# Nanobody design against a bacterial major tropism determinant N-terminal domain-containing protein

Target sequence: MSEIKIRRRSRDLPITLSTATASATTIRMEDFAGGVVELGTMSTNATSLQMWGASTDTGPYRRVYKTDGSVADITLAPSTTDGRIYALPDEVFALQFLRVVSATTNSTGTVGIVTLKS

Starting nanobody, numbered sequentially along the chain: QVQLVESGGGSVQAGGSLRLSCAASGTLSGILQYGWFRQAPGKEREGVAALTFVDGKTYYADSVKGRFTVSLDNAKNTVYLQMNSLKPEDTALYYCAAIQYLRSPETGSRLQYYWGQGTQVTVSA

Here is the predicted structure of the unmutated complex.
């Protein structure tokens, strides 16, 4: 009986938050089933992150919704002293491409890391 | 390790200008962002300006747009904040900050945060 080795892959991607989908970092989601985003301390009053998905890297990008009809946003708990880690919504892992967009202008320029796991 | 040392603070009358400097030293590979923050007495620390290497852009708080400019001298590893048309509301302790992306098989990926000691800016009416 042959043994199948399953390799769990990880991808780390630095991002910068923006309020505009066109300027947001494109995140390739292929082959990943879970992930988190860490946001740096530069985010002072952000309320939520919006998830935008596309089938190609240039778009068009569309807002991701849950099956109950509400948006698949991340609710933020901002910190001025430490970074924070948030789980990515389950709904984004069927996408080919993701862009993460801040709901508020005061978080524009916040850097973070998206970490994806297969 | 990154060390950040600010200078250039002082007192100035409204309408005046100051240039803050932030000399960065140590192991500077992996820095994603240099930023300027300020904190006035009794208020939360707030972001003022940032220069990010992730997208190569600069970012400003709405209250300082058009008046403040962040820049980097790569040869000196020094970040500047040029502050023009200063207002009494700009009075605060100004901090330089850096975020460094560290990646290691042993520790994984993480962000490391560095802060300077702060330099006081006082703007009188």
């Amino acid at each position: 009986m042959s043994e199948i080795k399953i390799r769990r892959r990880s991808r780390d991607l630095p991002i910068t938050l923006s309020t505009a989908t066109a300027s947001a970092t494109t995140i390739r989601m292929e082959d990943f089933a879970g992930g988190v985003v860490e946001l740096g301390t530069m985010s002072t009053n952000a309320t939520s992150l919006q998830m935008w998905g596309a089938s190609t890297d240039t778009g068009p990008y569309r807002r991701v919704y849950k099956t109950d009809g509400s948006v698949a946003d991340i609710t933020l708990a901002p910190s001025t002293t430490d970074g924070r880690i948030y789980a990515l919504p389950d709904e984004v892992f069927a996408l080919q491409f993701l862009r993460v967009v801040s709901a508020t202008t005061n978080s524009t320029g916040t850097v973070g890391i998206v970490t994806l796991k297969s | 390790q990154v060390q950040l040392v600010e200078s250039g603070g002082g007192s100035v009358q409204a309408g005046g200008s100051l240039r803050l400097s932030c000399a960065a030293s140590g192991t500077l590979s992996g820095i994603l962002q240099y930023g300027w923050f300020r904190q006035a007495p009794g208020k939360e620390r707030e972001g003022v300006a940032a220069l990010t290497f992730v997208d190569g852009k600069t970012y400003y708080a709405d209250s300082v747009k058009g008046r403040f400019t962040v820049s980097l001298d790569n040869a000196k590893n020094t970040v500047y904040l040029q502050m023009n048309s200063l207002k009494p509301e700009d009075t605060a302790l100004y901090y330089c900050a850096a975020i460094q992306y560290l990646r290691s098989p042993e520790t994984g990926s993480r962000l490391q945060y560095y802060w300077g000691q702060g330099t006081q800016v006082t703007v009188s009416a």

All structures and binding outcomes here are computed predictions, not measurements.

## L111K

The binder's L111, in CDR3, packs against target E38, G112 and I113. With lysine here, the design scores far below the start and has no reliable binding pose. Although lysine could in principle pair with target E38, the site probably needs leucine's nonpolar bulk.

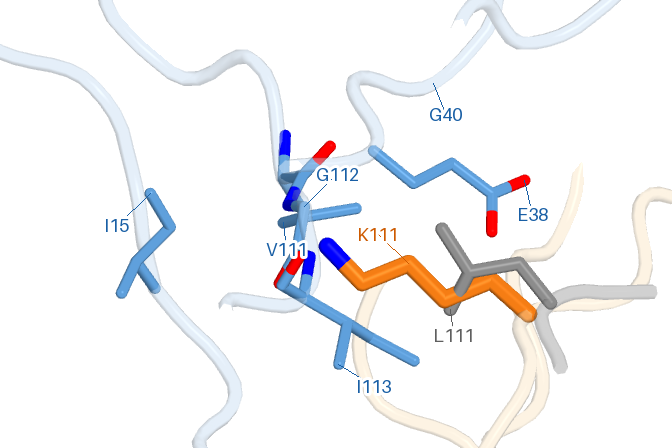
L111K overlaid on the earlier pose near target E38, V111 and I113, with the old side chain gray, the new one orange and target residues blue. The close-ups each come from a single predicted structure, whose polar contacts are dashed; the text follows the consensus of the predictions, so the two can differ.

## Y59V/Y101S

Binder Y59 (CDR2) lies against target T16, T108 and G109, and binder Y101 (CDR3) against target P14 and I113. Replacing both is predicted to diminish binding. The valine no longer reaches target T16, and the serine only grazes target I113. Lost aromatic surface is a likely cause, though either substitution could be responsible.

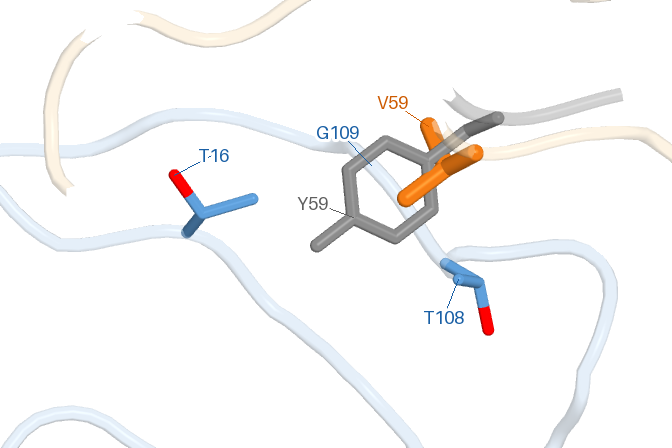
Y59V with target T16, T108 and G109.

## Q33R/T52N/Y113T

Binder Q33 (CDR1) hydrogen-bonds to the backbone of target G109 and packs on target V111. Binder T52 (CDR2) bonds to target T16, while binder Y113 (CDR3) bonds to target E38 and rests on target G40 and G83.

The design scores above the start and becomes the working design. The arginine bonds to the target backbone at T108, and the asparagine to the backbone at G109 and T110. The threonine just brushes target T41. Hydrogen bonds to the exposed backbone of this target loop may outweigh the tyrosine's lost contacts, but no single substitution can be credited.

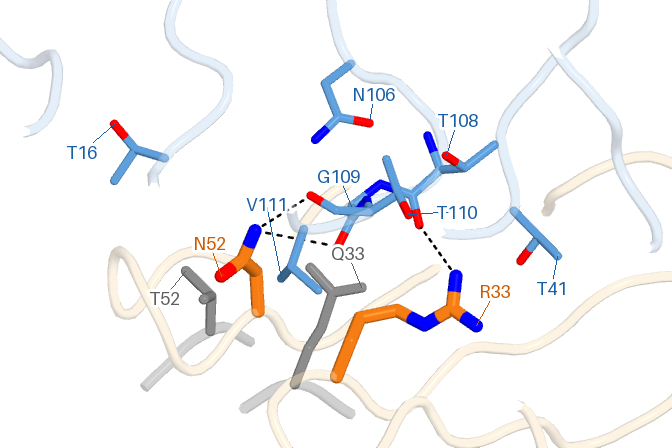
Q33R/T52N with target T16, T108, G109 and T110.

## L32F/N52F/T113S

Binder L32 (CDR1) packs on target P14 and V111, binder N52 bonds to the target backbone at G109 and T110, and binder T113 hardly reaches target T41. The design falls far below the working design, with no dependable pose. Phenylalanine cannot make asparagine's hydrogen bonds, and the added rings may crowd the interface.

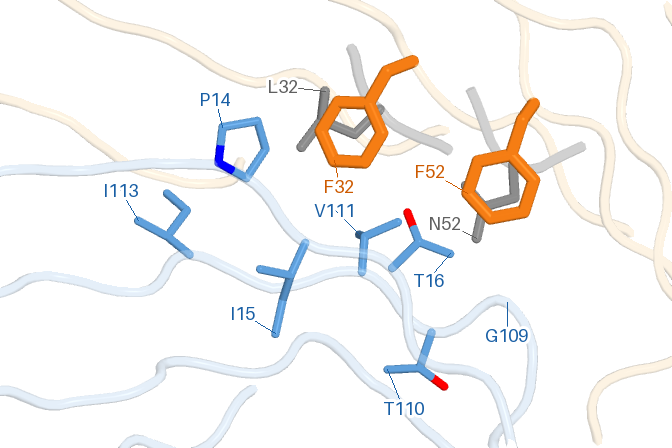
N52F/L32F with target P14, G109, T110 and V111.

## Y59D/R110G

Binder Y59 now rests on target G109, and binder R110 (CDR3) has only marginal contact with target E38. The pair is predicted to diminish binding sharply. The aspartate touches target S107 instead, the glycine stays marginal, and binder Y101 loses target P14. Removing the ring may cost packing and glycine may loosen CDR3, but these effects are not separated here.

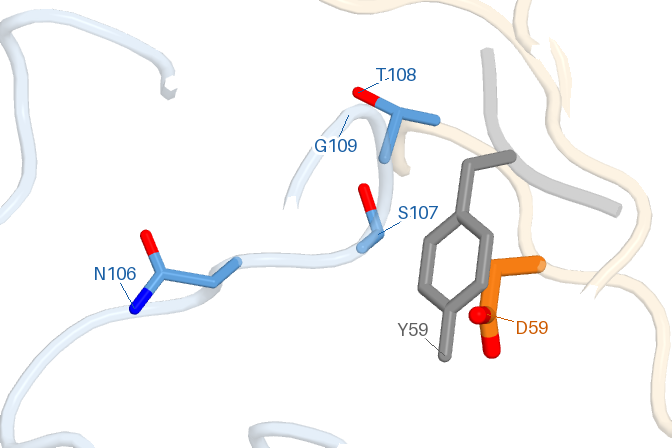
Y59D with target S107, T108 and G109.

## L32V/A50G/S109R

Binder L32 touches target P14 and V111, binder A50 (CDR2) grazes target T108 and G109, and binder S109 (CDR3) hydrogen-bonds to target D12. This design scores far below the working design.

The valine keeps only target V111, and the glycine has no stable contact. The arginine forms a salt bridge with target D12, but binder R103 loses its own, and binder I99 leaves target V111. One salt bridge thus seems merely to replace another while nonpolar packing thins.

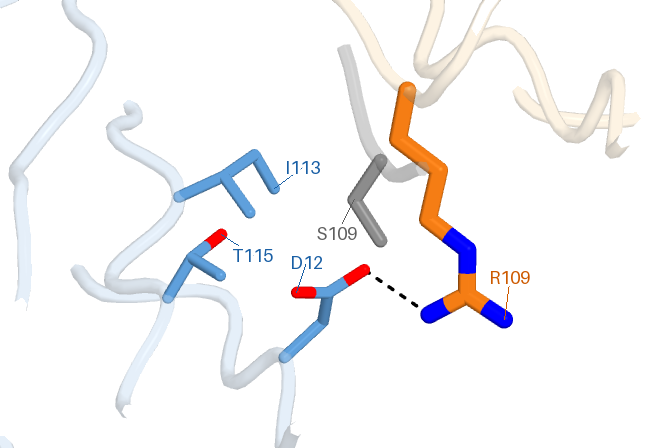
S109R with target D12, I113 and T115.

## N52P/I99F

Binder N52 bonds to the target backbone at G109 and T110, and binder I99 (CDR3) packs on target G40 and V111. A large drop in binding is predicted, and the pose shifts. The proline makes no lasting contact, the phenylalanine lies on target T110 and V111, and binder L32 and V54 both leave target V111. Proline has no hydrogen-bond donor, and the larger ring may push the binder out of place.

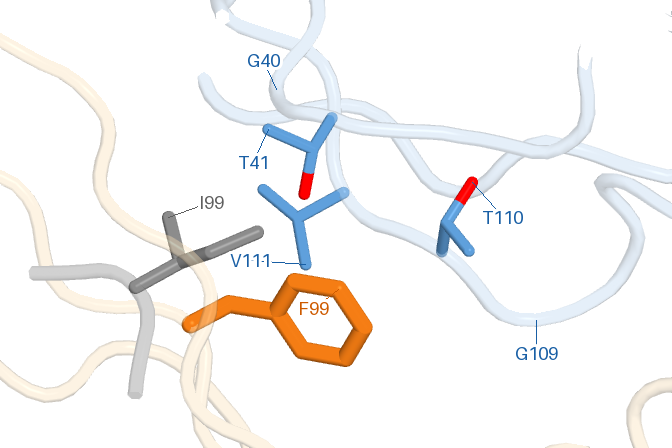
I99F with target G40, T110 and V111.

## L111K/T113S

Binder L111 packs on target E38, L39, V111 and I113, and its backbone bonds to target E38. Binder T113 sits at the fringe, near target T41. The design scores far below the working design and has no convincing pose. Since L111K alone does the same to the starting nanobody, the lysine is the probable cause.

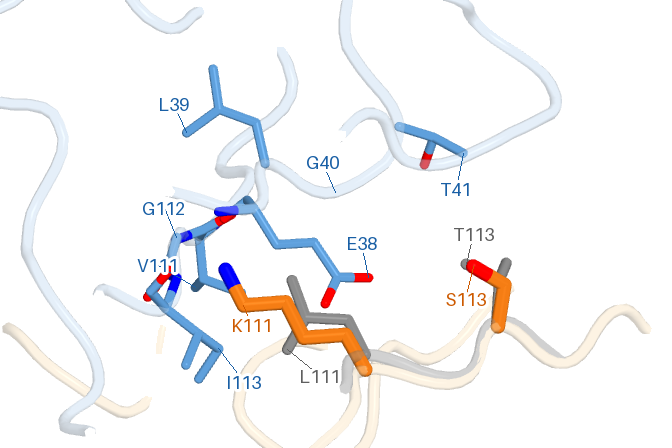
L111K/T113S overlaid on the earlier pose near target E38, L39, T41 and I113.

## L32E/I99L/L111T

Binder L32, I99 and L111 all pack on target V111, and they also reach target P14, G40 and I113, respectively. Changing them together is predicted to diminish binding greatly, and no reliable pose remains. A charge at binder position 32 and a small polar group at 111 plausibly disrupt this nonpolar cluster, though the individual effects are unknown.

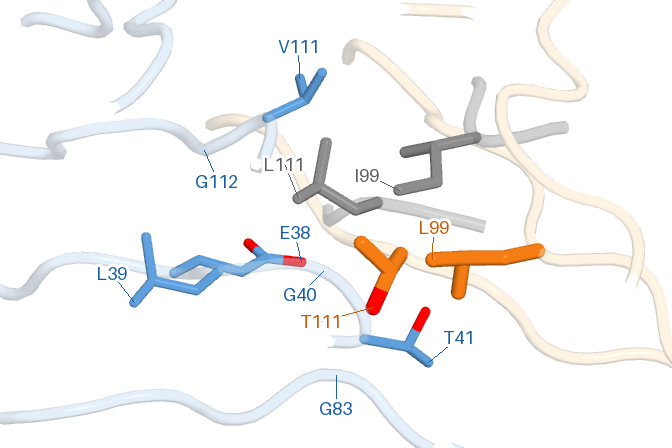
L111T/I99L with target E38, L39, G40 and V111.

## R103N

Binder R103, in CDR3, forms a salt bridge with target D12. The design scores level with the working design, which keeps its arginine. The asparagine barely reaches target D12, so this bridge appears dispensable, perhaps because water competes for exposed charges.

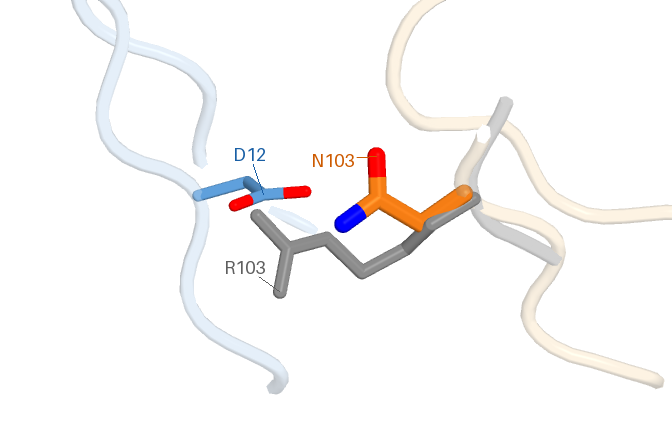
R103N with target D12.

## L102I/Q112K

Neither L102 nor Q112, both in the binder's CDR3, makes steady contact with the target. Substituting them is predicted to boost binding, and this becomes the working design.

The new side chains also stay off the target. Elsewhere, binder framework residue R45 gains contact with target T80, while binder Y101 loses target P14 and binder R103 loses its salt bridge. The contacts do not explain the gain, though an effect on CDR3 shape is possible.

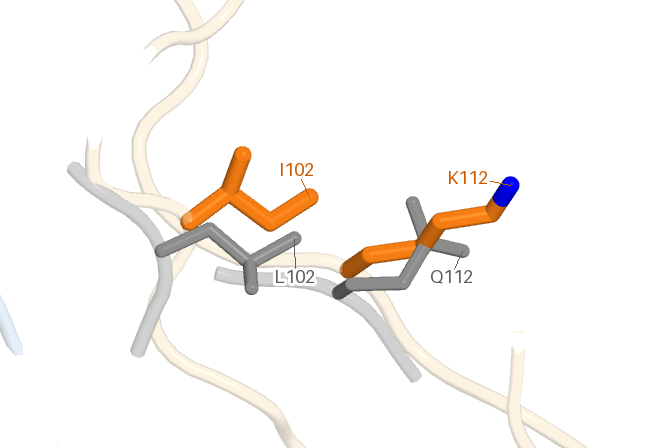
L102I/Q112K, with no target residue near enough to be drawn.

## Y59F/L111V

Binder Y59 touches target G109, while binder L111 packs on target E38 and I113 and bonds to E38 through its backbone. The design lands far below the working design, without a credible pose. Both substitutions are conservative, so the result suggests a need for leucine's reach, tyrosine's hydroxyl or both.

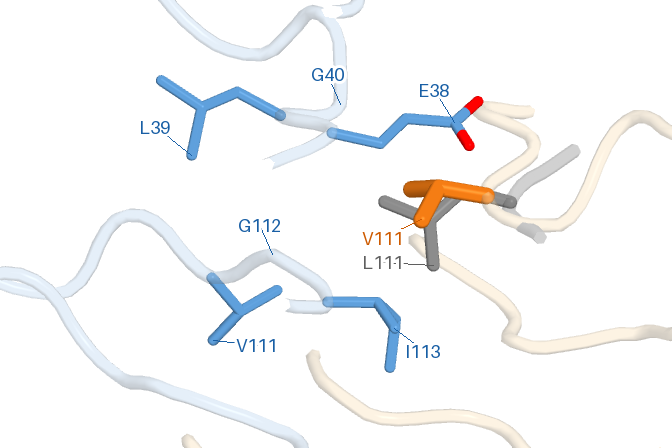
L111V with target E38, V111 and I113.

## R110Y/L111T

In the working design, binder R110 packs on target D12 and I113 and forms a salt bridge with D12. Both it and binder L111 bond to target E38 through their backbones. Predicted binding falls steeply with these substitutions, and the pose becomes unreliable. Tyrosine removes the charge pairing and threonine shortens the nonpolar side chain, either of which could unseat this stretch of CDR3.

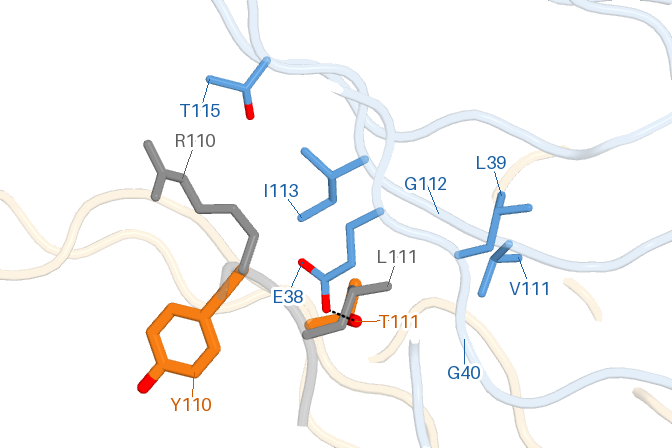
L111T/R110Y with target E38, I113 and T115.

## I99E

Binder I99 packs on target G40 and V111. With glutamate here, the design scores above the working design and takes its place.

The glutamate keeps that packing and hydrogen-bonds to both the backbone and side chain of target T41. Binder R33 also gains a bond to the backbone of target T108, and binder N52 gains one to target T16. Glutamate probably suits the site because its carbon stem covers the nonpolar surface while its carboxylate reaches the polar loop.

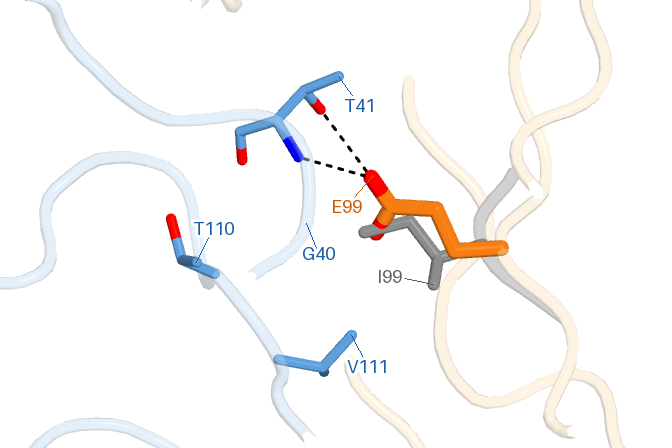
I99E with target G40, T41 and V111.

## R33Q/E99I/Y101I

Binder R33 bonds to target T41 and the backbone of target T108, and binder E99 also bonds to T41. Binder Y101 bonds to target D12 and packs on it and on target I113. The substitutions, which return positions 33 and 99 to their starting residues, are predicted to diminish binding.

The glutamine bonds to the backbone of target G109, and both isoleucines only pack. Losing the bonds to target T41 is a likely contributor, consistent with I99E, although the tyrosine's removal may also matter.

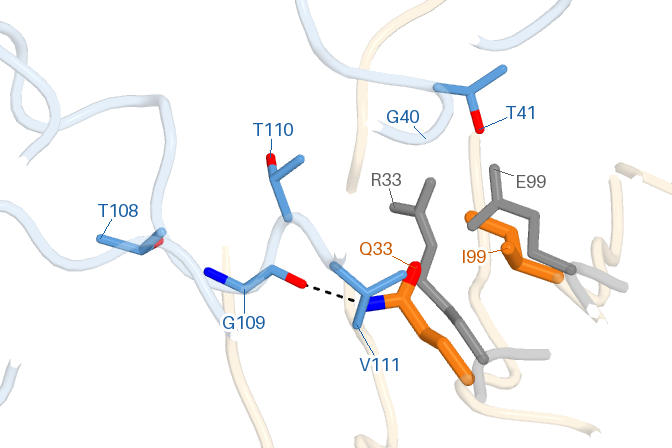
R33Q/E99I with target T41, T108, G109 and V111.

## E99R

Binder E99 packs on target G40 and V111 and bonds to target T41. Reversing its charge gives a design that scores far below the working design. The arginine makes the same contacts, but binder R33 loses its bonds to target T41 and T108. Arginines at binder positions 33 and 99 may repel or crowd each other, whereas glutamate could help hold R33 in place.

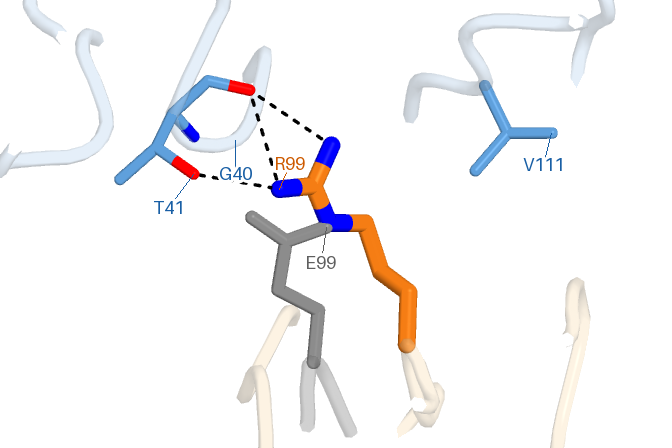
E99R with target G40, T41 and V111.

## Y59D

Binder Y59 now spans target S107, T108 and G109. Aspartate on its own is predicted to diminish binding. It gains a hydrogen bond to the backbone of target G109 but packs only on that residue, and binder N52 loses its bond to target T16. The ring's broad coverage appears to be worth more than the new bond.

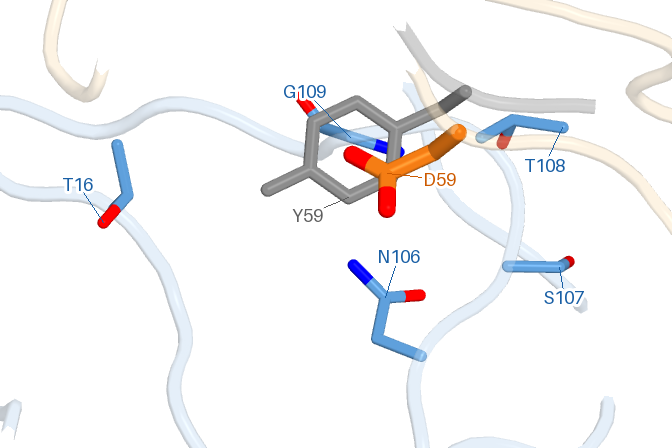
Y59D with target S107, T108 and G109.

## R33Y/V54F

Binder R33 links target T41 and T108 through hydrogen bonds, and binder V54 (CDR2) packs on target P14, I15, T16 and V111. The design scores far below the working design, and the pose shifts.

The tyrosine packs on target M42, G109 and T110 without arginine's bonds, and the phenylalanine keeps only target P14 and I15. Binder framework residues F37 and R45 lose contacts with target T41, T80 and T81. The rings may be too bulky for the earlier fit, though their effects cannot be separated.

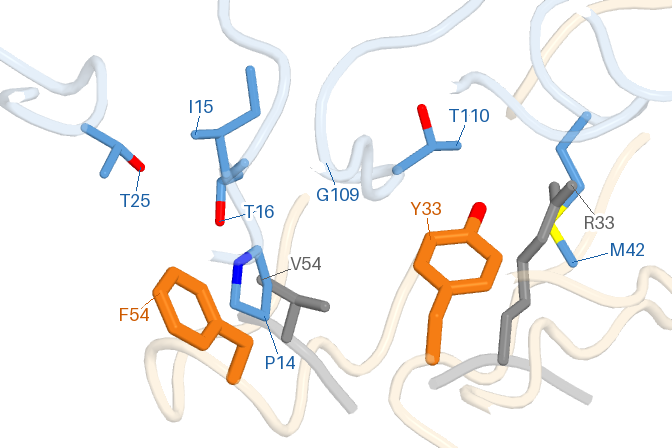
R33Y/V54F with target P14, I15, M42, G109 and T110.

## The final design

The best design overall carries Q33R/T52N/I99E/L102I/Q112K/Y113T. It scores far above the start, and its interface is predicted with confidence.

Final sequence: QVQLVESGGGSVQAGGSLRLSCAASGTLSGILRYGWFRQAPGKEREGVAALNFVDGKTYYADSVKGRFTVSLDNAKNTVYLQMNSLKPEDTALYYCAAEQYIRSPETGSRLKTYWGQGTQVTVSA

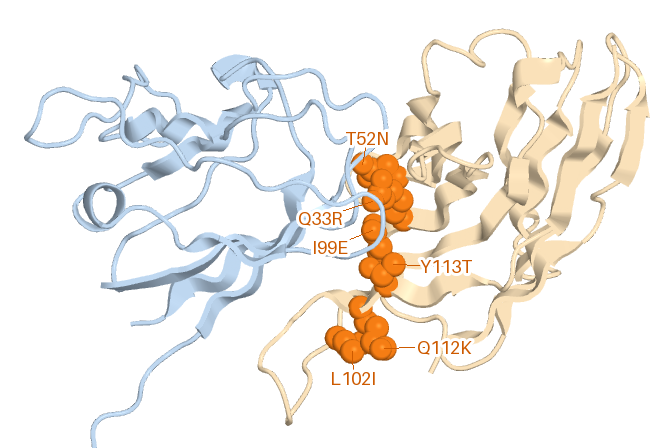
The final complex, with the target pale blue, the binder pale orange and side chains that differ from the start as orange spheres.

## What this target wants from a binder

The predictions favor compact nonpolar side chains over the target's strand residues P14, V111 and I113, supplied by binder L32, V54 and L111. Leucine at 111 looks especially important: every design that replaces it loses a reliable pose, although only lysine is tested alone.

At the target's loops, the predictions favor hydrogen-bonding side chains. Binder R33 and E99 engage target T41, while binder R33 and N52 reach the target backbone at T108 and G109. Position 99 does best with a long acidic side chain, and position 59 with a tyrosine covering target S107 to G109.

Near target D12 and E38, the favored design keeps binder Y101 and R110 for hydrogen bonding and charge pairing, whereas the salt bridge from binder R103 appears optional. Binder I102 and K112 help as a pair without steadily touching the target.

The predictions argue against lysine at binder position 111, arginine at 99 and aspartate at 59. With less certainty, since these are tested only in combination, they also disfavor shorter side chains at 111, proline at 52 and new aromatic rings at 32, 33, 52, 54, 99 and 110.